# Side chains at the interface of a minibinder and a streptococcal protein

The target was a carrier domain-containing protein from Streptococcus.

Target sequence: MTDKQALFLQELQIIQEQAVNMNIHQSDLTKEELLFNVSYDTLVLMMELLDGYRNMNLELSDKESKEVLNKNIQLHDGVVDFLKSF

Starting binder: MSLVDQVEKELKIRIEMYKKSPSKTPKAYKRAVNRSAKQVRYLISLSESISEEQKKKISERVNEVLEEASKEVSEEALKEMKSKVLEVVESN

Predicted complex (target, then binder):
Amino acid sequence: MTDKQALFLQELQIIQEQAVNMNIHQSDLTKEELLFNVSYDTLVLMMELLDGYRNMNLELSDKESKEVLNKNIQLHDGVVDFLKSF
Amino acid sequence: MSLVDQVEKELKIRIEMYKKSPSKTPKAYKRAVNRSAKQVRYLISLSESISEEQKKKISERVNEVLEEASKEVSEEALKEMKSKVLEVVESN
């Protein structure tokens, strides 16, 4: 495993911990609402990684079309219109 | 890295994300404020409690970071972010 591959997997582990800890003390939510919020925060934090706000500069492309999906966009802004949170 | 340094780093990231937001709409601004408060709460939650001395140092660093950012982002835009983050610090 290369240093960049290890860094990427470490960022994912950090993101998981962040999303869980951001939500675990919310006592007023149902189990379903909490699960939505943890998954919402996980996905948003991953978009921040793809947008270059964490410790990597990544390029995400579709193999078939060669289109770069994380260029000229703020994915962390765009994704929230497709997700549900409480 | 100290808790104070971690809060500073996180706020700088949140300011950068706001600066790059496509339209600076009220929605984008509120998202930046809420994410900032949530991230600081997370960092503080890594400790069972923080001392009054640590609260003071964090608050001073928050003010320093946001004052410096006001040179590039309007002070009014950062006012609610400061208020919300300081509220999180004081409540923990």

All structures and outcomes here were predictions, with no experiment behind them.

## The binder's first and second helices

The first design carried M17R in helix 1, where methionine had rested against the target's E48, Y53 and H76. It underperformed the starting binder in silico. No reliable pose emerged, but a charged tip may have suited the aromatic rings less well than methionine did.

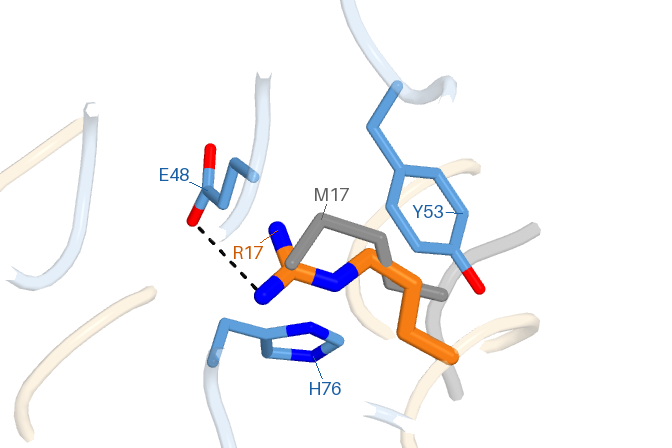
M17R beside target E48, Y53 and H76, with the old side chain gray, the new one orange and target residues blue. Here and below, any dashes link polar atoms that lie close in one sampled model; some don't hold up in repeat predictions, and the text doesn't count them.

R35V, in helix 2, replaced an arginine that grazed the target's V44 and E48. This design underperformed the running best and could not be placed with confidence. Valine, short and branched near the backbone, probably offered less reach and less support for the helix.

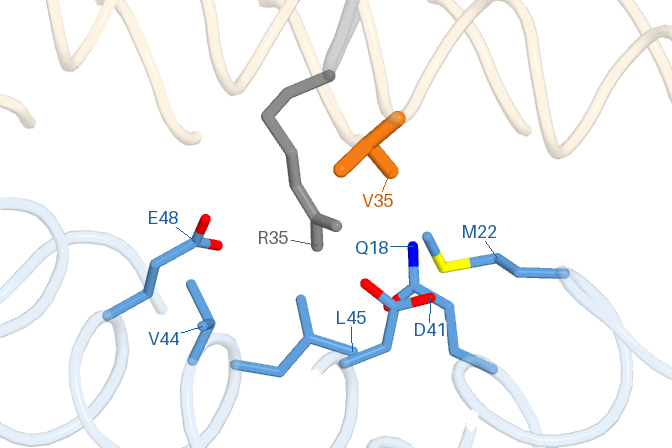
R35V with target Q18, M22, D41, V44, L45 and E48.

K9G removed a helix 1 side chain that only brushed the target's N55. The design ranked level with the running best and was not kept. Glycine made no lasting contact, while binder S21 and R35 picked up target D77 and V44, respectively. K9 appeared to contribute little.

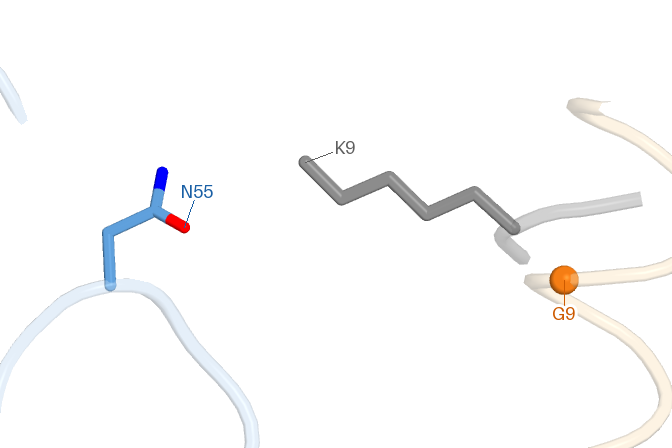
K9G near target N55.

M17N/K38R altered both helices. M17 had lain against target E48, Y53 and H76, while K38 had touched target M22 and formed a salt bridge with D41. The pair underperformed in silico, leaving no trustworthy pose. Short, polar asparagine may have covered the aromatic patch poorly, although either substitution could have been responsible.

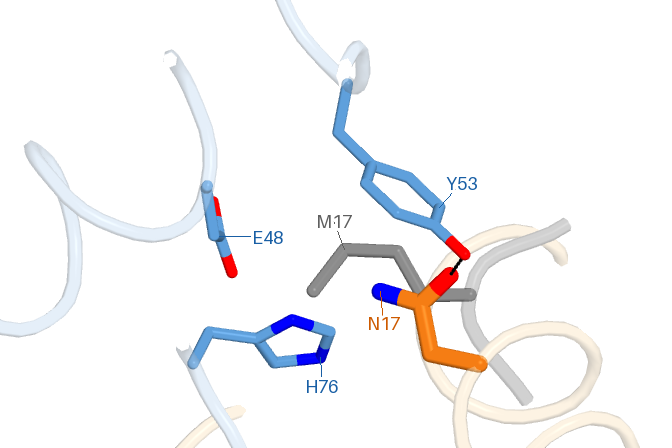
M17N among target E48, Y53 and H76.

K20V shortened a helix 1 lysine that leaned on the target's Y53. It underperformed the running best, still the starting binder. The pose was uncertain, but valine plausibly lacked the length that let lysine lie against the ring.

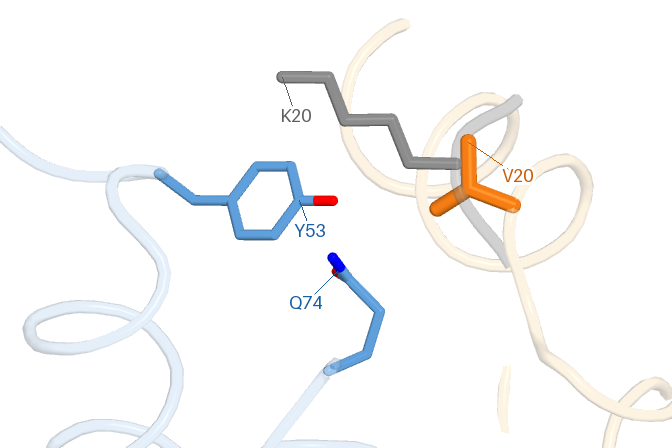
K20V with target Y53 and Q74.

## Around the target's H76, D77 and V80

R31H replaced a helix 2 arginine that contacted target V80 and formed a salt bridge with D77. The design outperformed the start in silico and became the running best. Histidine stayed against D77 and V80 and hydrogen-bonded to the side chain and backbone of target H76. Binder K27 and R35 also settled against target V80 and V44, respectively. A compact polar ring apparently offered more here than the salt bridge had.

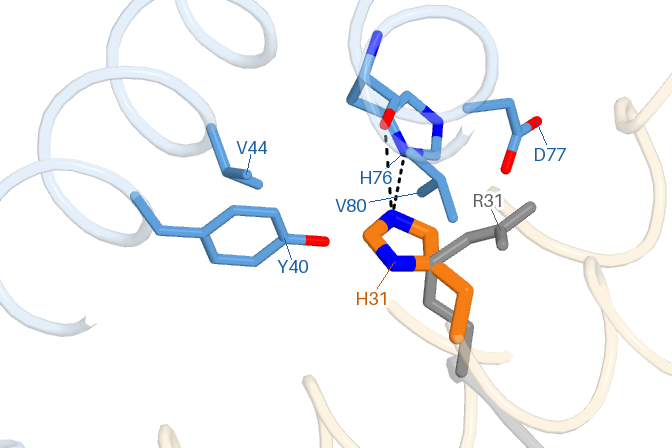
R31H among target Y40, V44, H76, D77 and V80.

On that background, M17L exchanged the methionine lying against target E48, Y53 and H76 for another hydrophobic residue. It underperformed by a wide margin, with no dependable pose. Taken with the arginine and asparagine variants, this suggested that the site preferred a side chain at once nonpolar, flexible and unbranched.

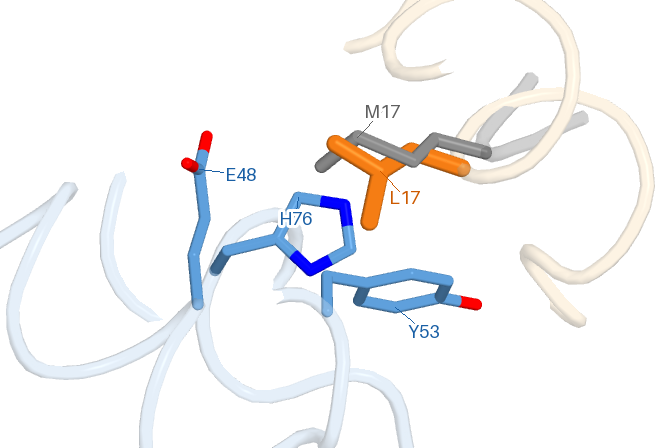
M17L beside target E48, Y53 and H76.

A28K lengthened a helix 2 alanine that had no persistent contact with the target. This design outperformed the running best and was carried forward. The lysine lay against target D77 and V80 and formed salt bridges with D77 and D81. Binder K27 traded its own D81 bridge for a hydrogen bond to the V80 backbone, and H31 engaged target Y40. Adding positive charge beside an acidic patch likely helped.

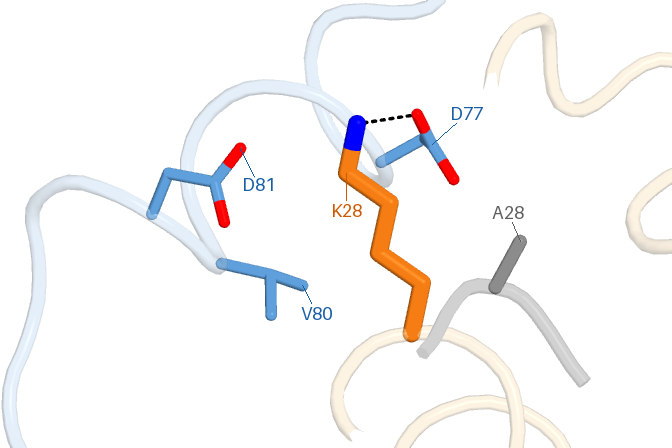
A28K with target D77, V80 and D81.

## Along helix 2 and the preceding loop

Q39S trimmed a helix 2 glutamine that rested on the target's M22. The outcome was essentially unchanged, and glutamine stayed. Serine only skimmed M22, and binder K20 lost contact with target Q74, so neither interaction seemed important in its original form.

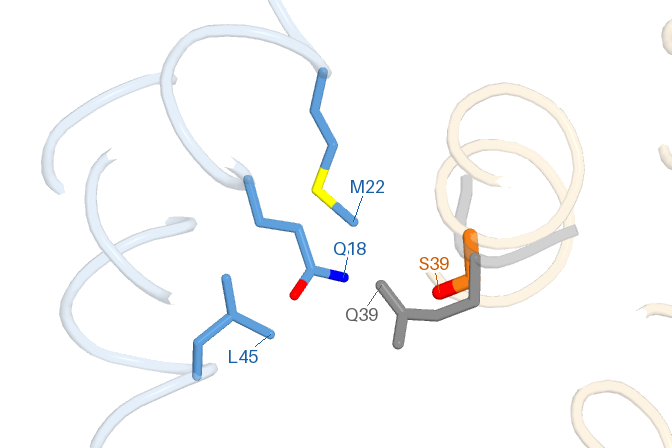
Q39S near target Q18, M22 and L45.

K28Y/H31M replaced the lysine paired with target D77 and D81, along with the histidine that hydrogen-bonded to target Y40 and touched V44 and V80. In silico, the combination underperformed. Y28 touched D77 and hydrogen-bonded to D81, M31 kept only V80, and binder K27 returned from the V80 backbone to D81. Losing the charge, the Y40 bond or both could have explained the decline.

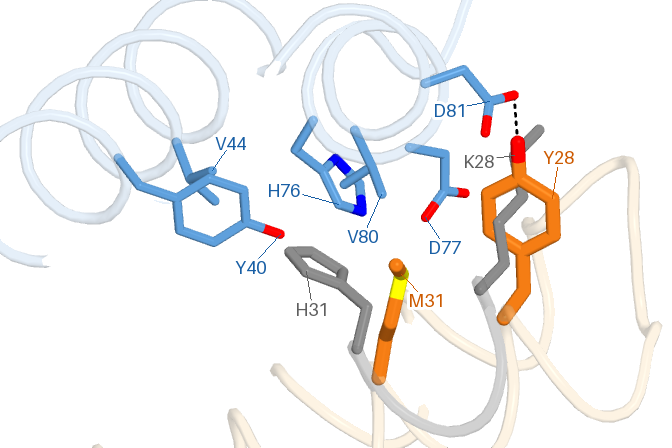
K28Y/H31M among target Y40, V44, H76, D77, V80 and D81.

Q39L put a hydrophobic residue in place of the glutamine beside target M22. It outperformed the running best and was retained. Leucine met the same methionine, while binder K20 lost target Q74. With no new partner to explain the gain, a better match between nonpolar surfaces was the likely cause.

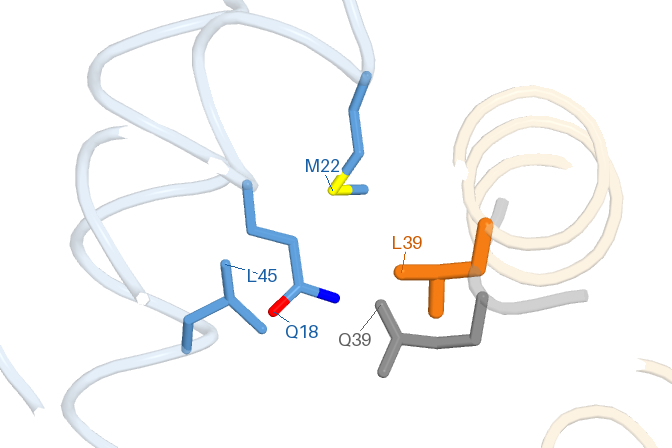
Q39L near target Q18, M22 and L45.

S21K changed the loop between the helices, where serine had hydrogen-bonded to target D77. The design underperformed in silico. Lysine formed a salt bridge with D77 and binder P22 reached target Q74, but K27 lost its hydrogen bond to the backbone of target L83. Accommodating the longer side chain may have cost more than the new ion pair returned.

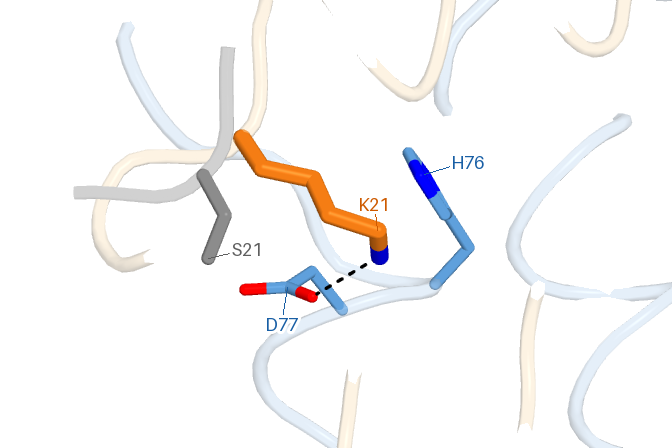
S21K beside target H76 and D77.

## Around the target's Q18, M22 and D41

R35F/L39W introduced aromatic rings into helix 2. R35 had touched target V44 and formed salt bridges with D41 and E48, while L39 had contacted M22. Together the substitutions outperformed the running best, and both were kept. F35 nestled against target M22, D41, V44 and L45, W39 covered Q18, M22 and L45, and binder K38 added packing against D41. Burying this largely nonpolar surface probably outweighed the lost salt bridges, though neither ring could be credited alone.

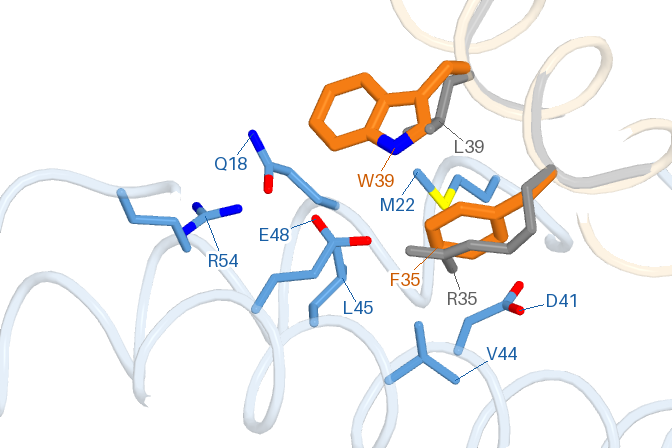
R35F/L39W with target Q18, M22, D41, V44, L45, E48 and R54.

R14A/Y42G removed a helix 1 salt bridge to target E48 and a helix 2 ring lying on target Q18 and N21. This design underperformed heavily. A14 held no stable contact, and G42 merely grazed Q18, N21 and M22. Other contacts shifted: binder E10 paired with target R54, W39 made a backbone hydrogen bond with Q18 and L46 reached N21, while K27 lost its L83 bond and K38 its packing on D41. The missing salt bridge, the missing ring and glycine's tendency to loosen helices were all plausible causes.

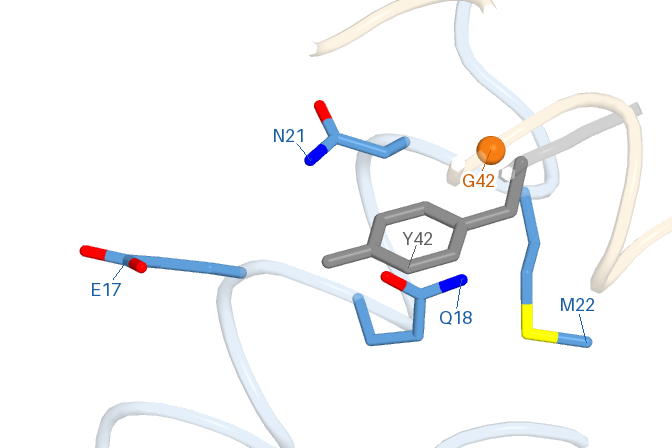
Y42G beside target E17, Q18, N21 and M22.

F35V/K38T shortened the phenylalanine set against target M22, D41, V44 and L45, and the lysine that touched target M22, hydrogen-bonded to N23 and paired with D41. The result underperformed the running best by far. Both new residues reached only M22. Insufficient reach fitted the earlier R35V result, although the loss of lysine's polar contacts may also have mattered.

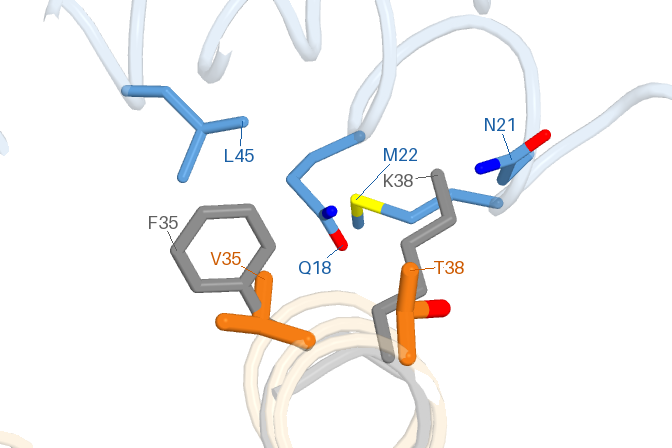
F35V/K38T with target Q18, N21, M22 and L45, the old binder laid onto the new pose.

R41H/Y42S changed a helix 2 arginine at the fringe of target M22 and Q26, and the tyrosine on target Q18 and N21. The design roughly matched the running best and was not adopted. H41 met target H25, and S42 hydrogen-bonded to Q18 while touching N21 and M22; binder K38 lost its packing on D41. The tyrosine ring therefore seemed replaceable, at least alongside H41.

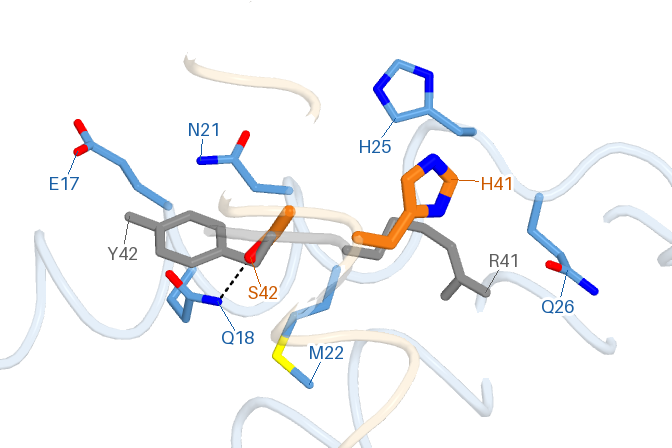
R41H/Y42S among target E17, Q18, N21, M22, H25 and Q26.

F35M/W39S replaced the rings that together covered target Q18, M22, D41, V44 and L45. In silico it performed about as well as the running best, which stayed in place. M35 retained M22 and V44, S39 scarcely reached M22, and binder K38 lost its packing on D41. The thinner contacts did not explain the tie, though methionine may have preserved coverage that valine could not.

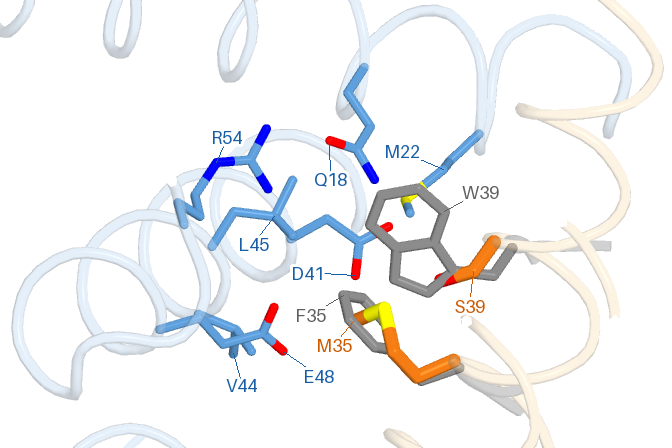
F35M/W39S with target Q18, M22, D41, V44, L45, E48 and R54.

## The interface as a whole

The best design overall carried A28K/R31H/R35F/Q39W. It far outperformed the start in silico, and its interface was predicted with confidence.

Final binder: MSLVDQVEKELKIRIEMYKKSPSKTPKKYKHAVNFSAKWVRYLISLSESISEEQKKKISERVNEVLEEASKEVSEEALKEMKSKVLEVVESN

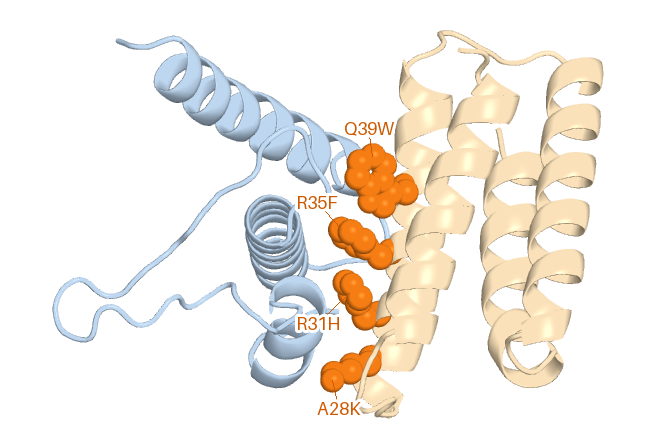
The final complex, with the target pale blue, the binder pale orange and side chains that differ from the start as orange spheres.

On binder helix 1, the predictions favored methionine at 17 against target E48, Y53 and H76, and lysine over valine at 20. Near the target's acidic D77 and D81, they favored a small hydrogen-bonding serine at 21 and a positive lysine at 28, with histidine at 31 reaching target Y40, V44 and V80.

On the target surface around M22, V44 and L45, they favored a long or aromatic nonpolar side chain at binder position 35. A hydrophobic residue at 39 helped, although serine was tolerated. Binder R14 and K38, paired with target E48 and D41, looked worth keeping, but neither was changed alone.

The predictions disfavored arginine or leucine at 17, lysine at 21 and valine at 35, along with the combinations M17N/K38R, K28Y/H31M, R14A/Y42G and F35V/K38T. Overall, they appeared to reward suitable reach and shape more consistently than salt bridges.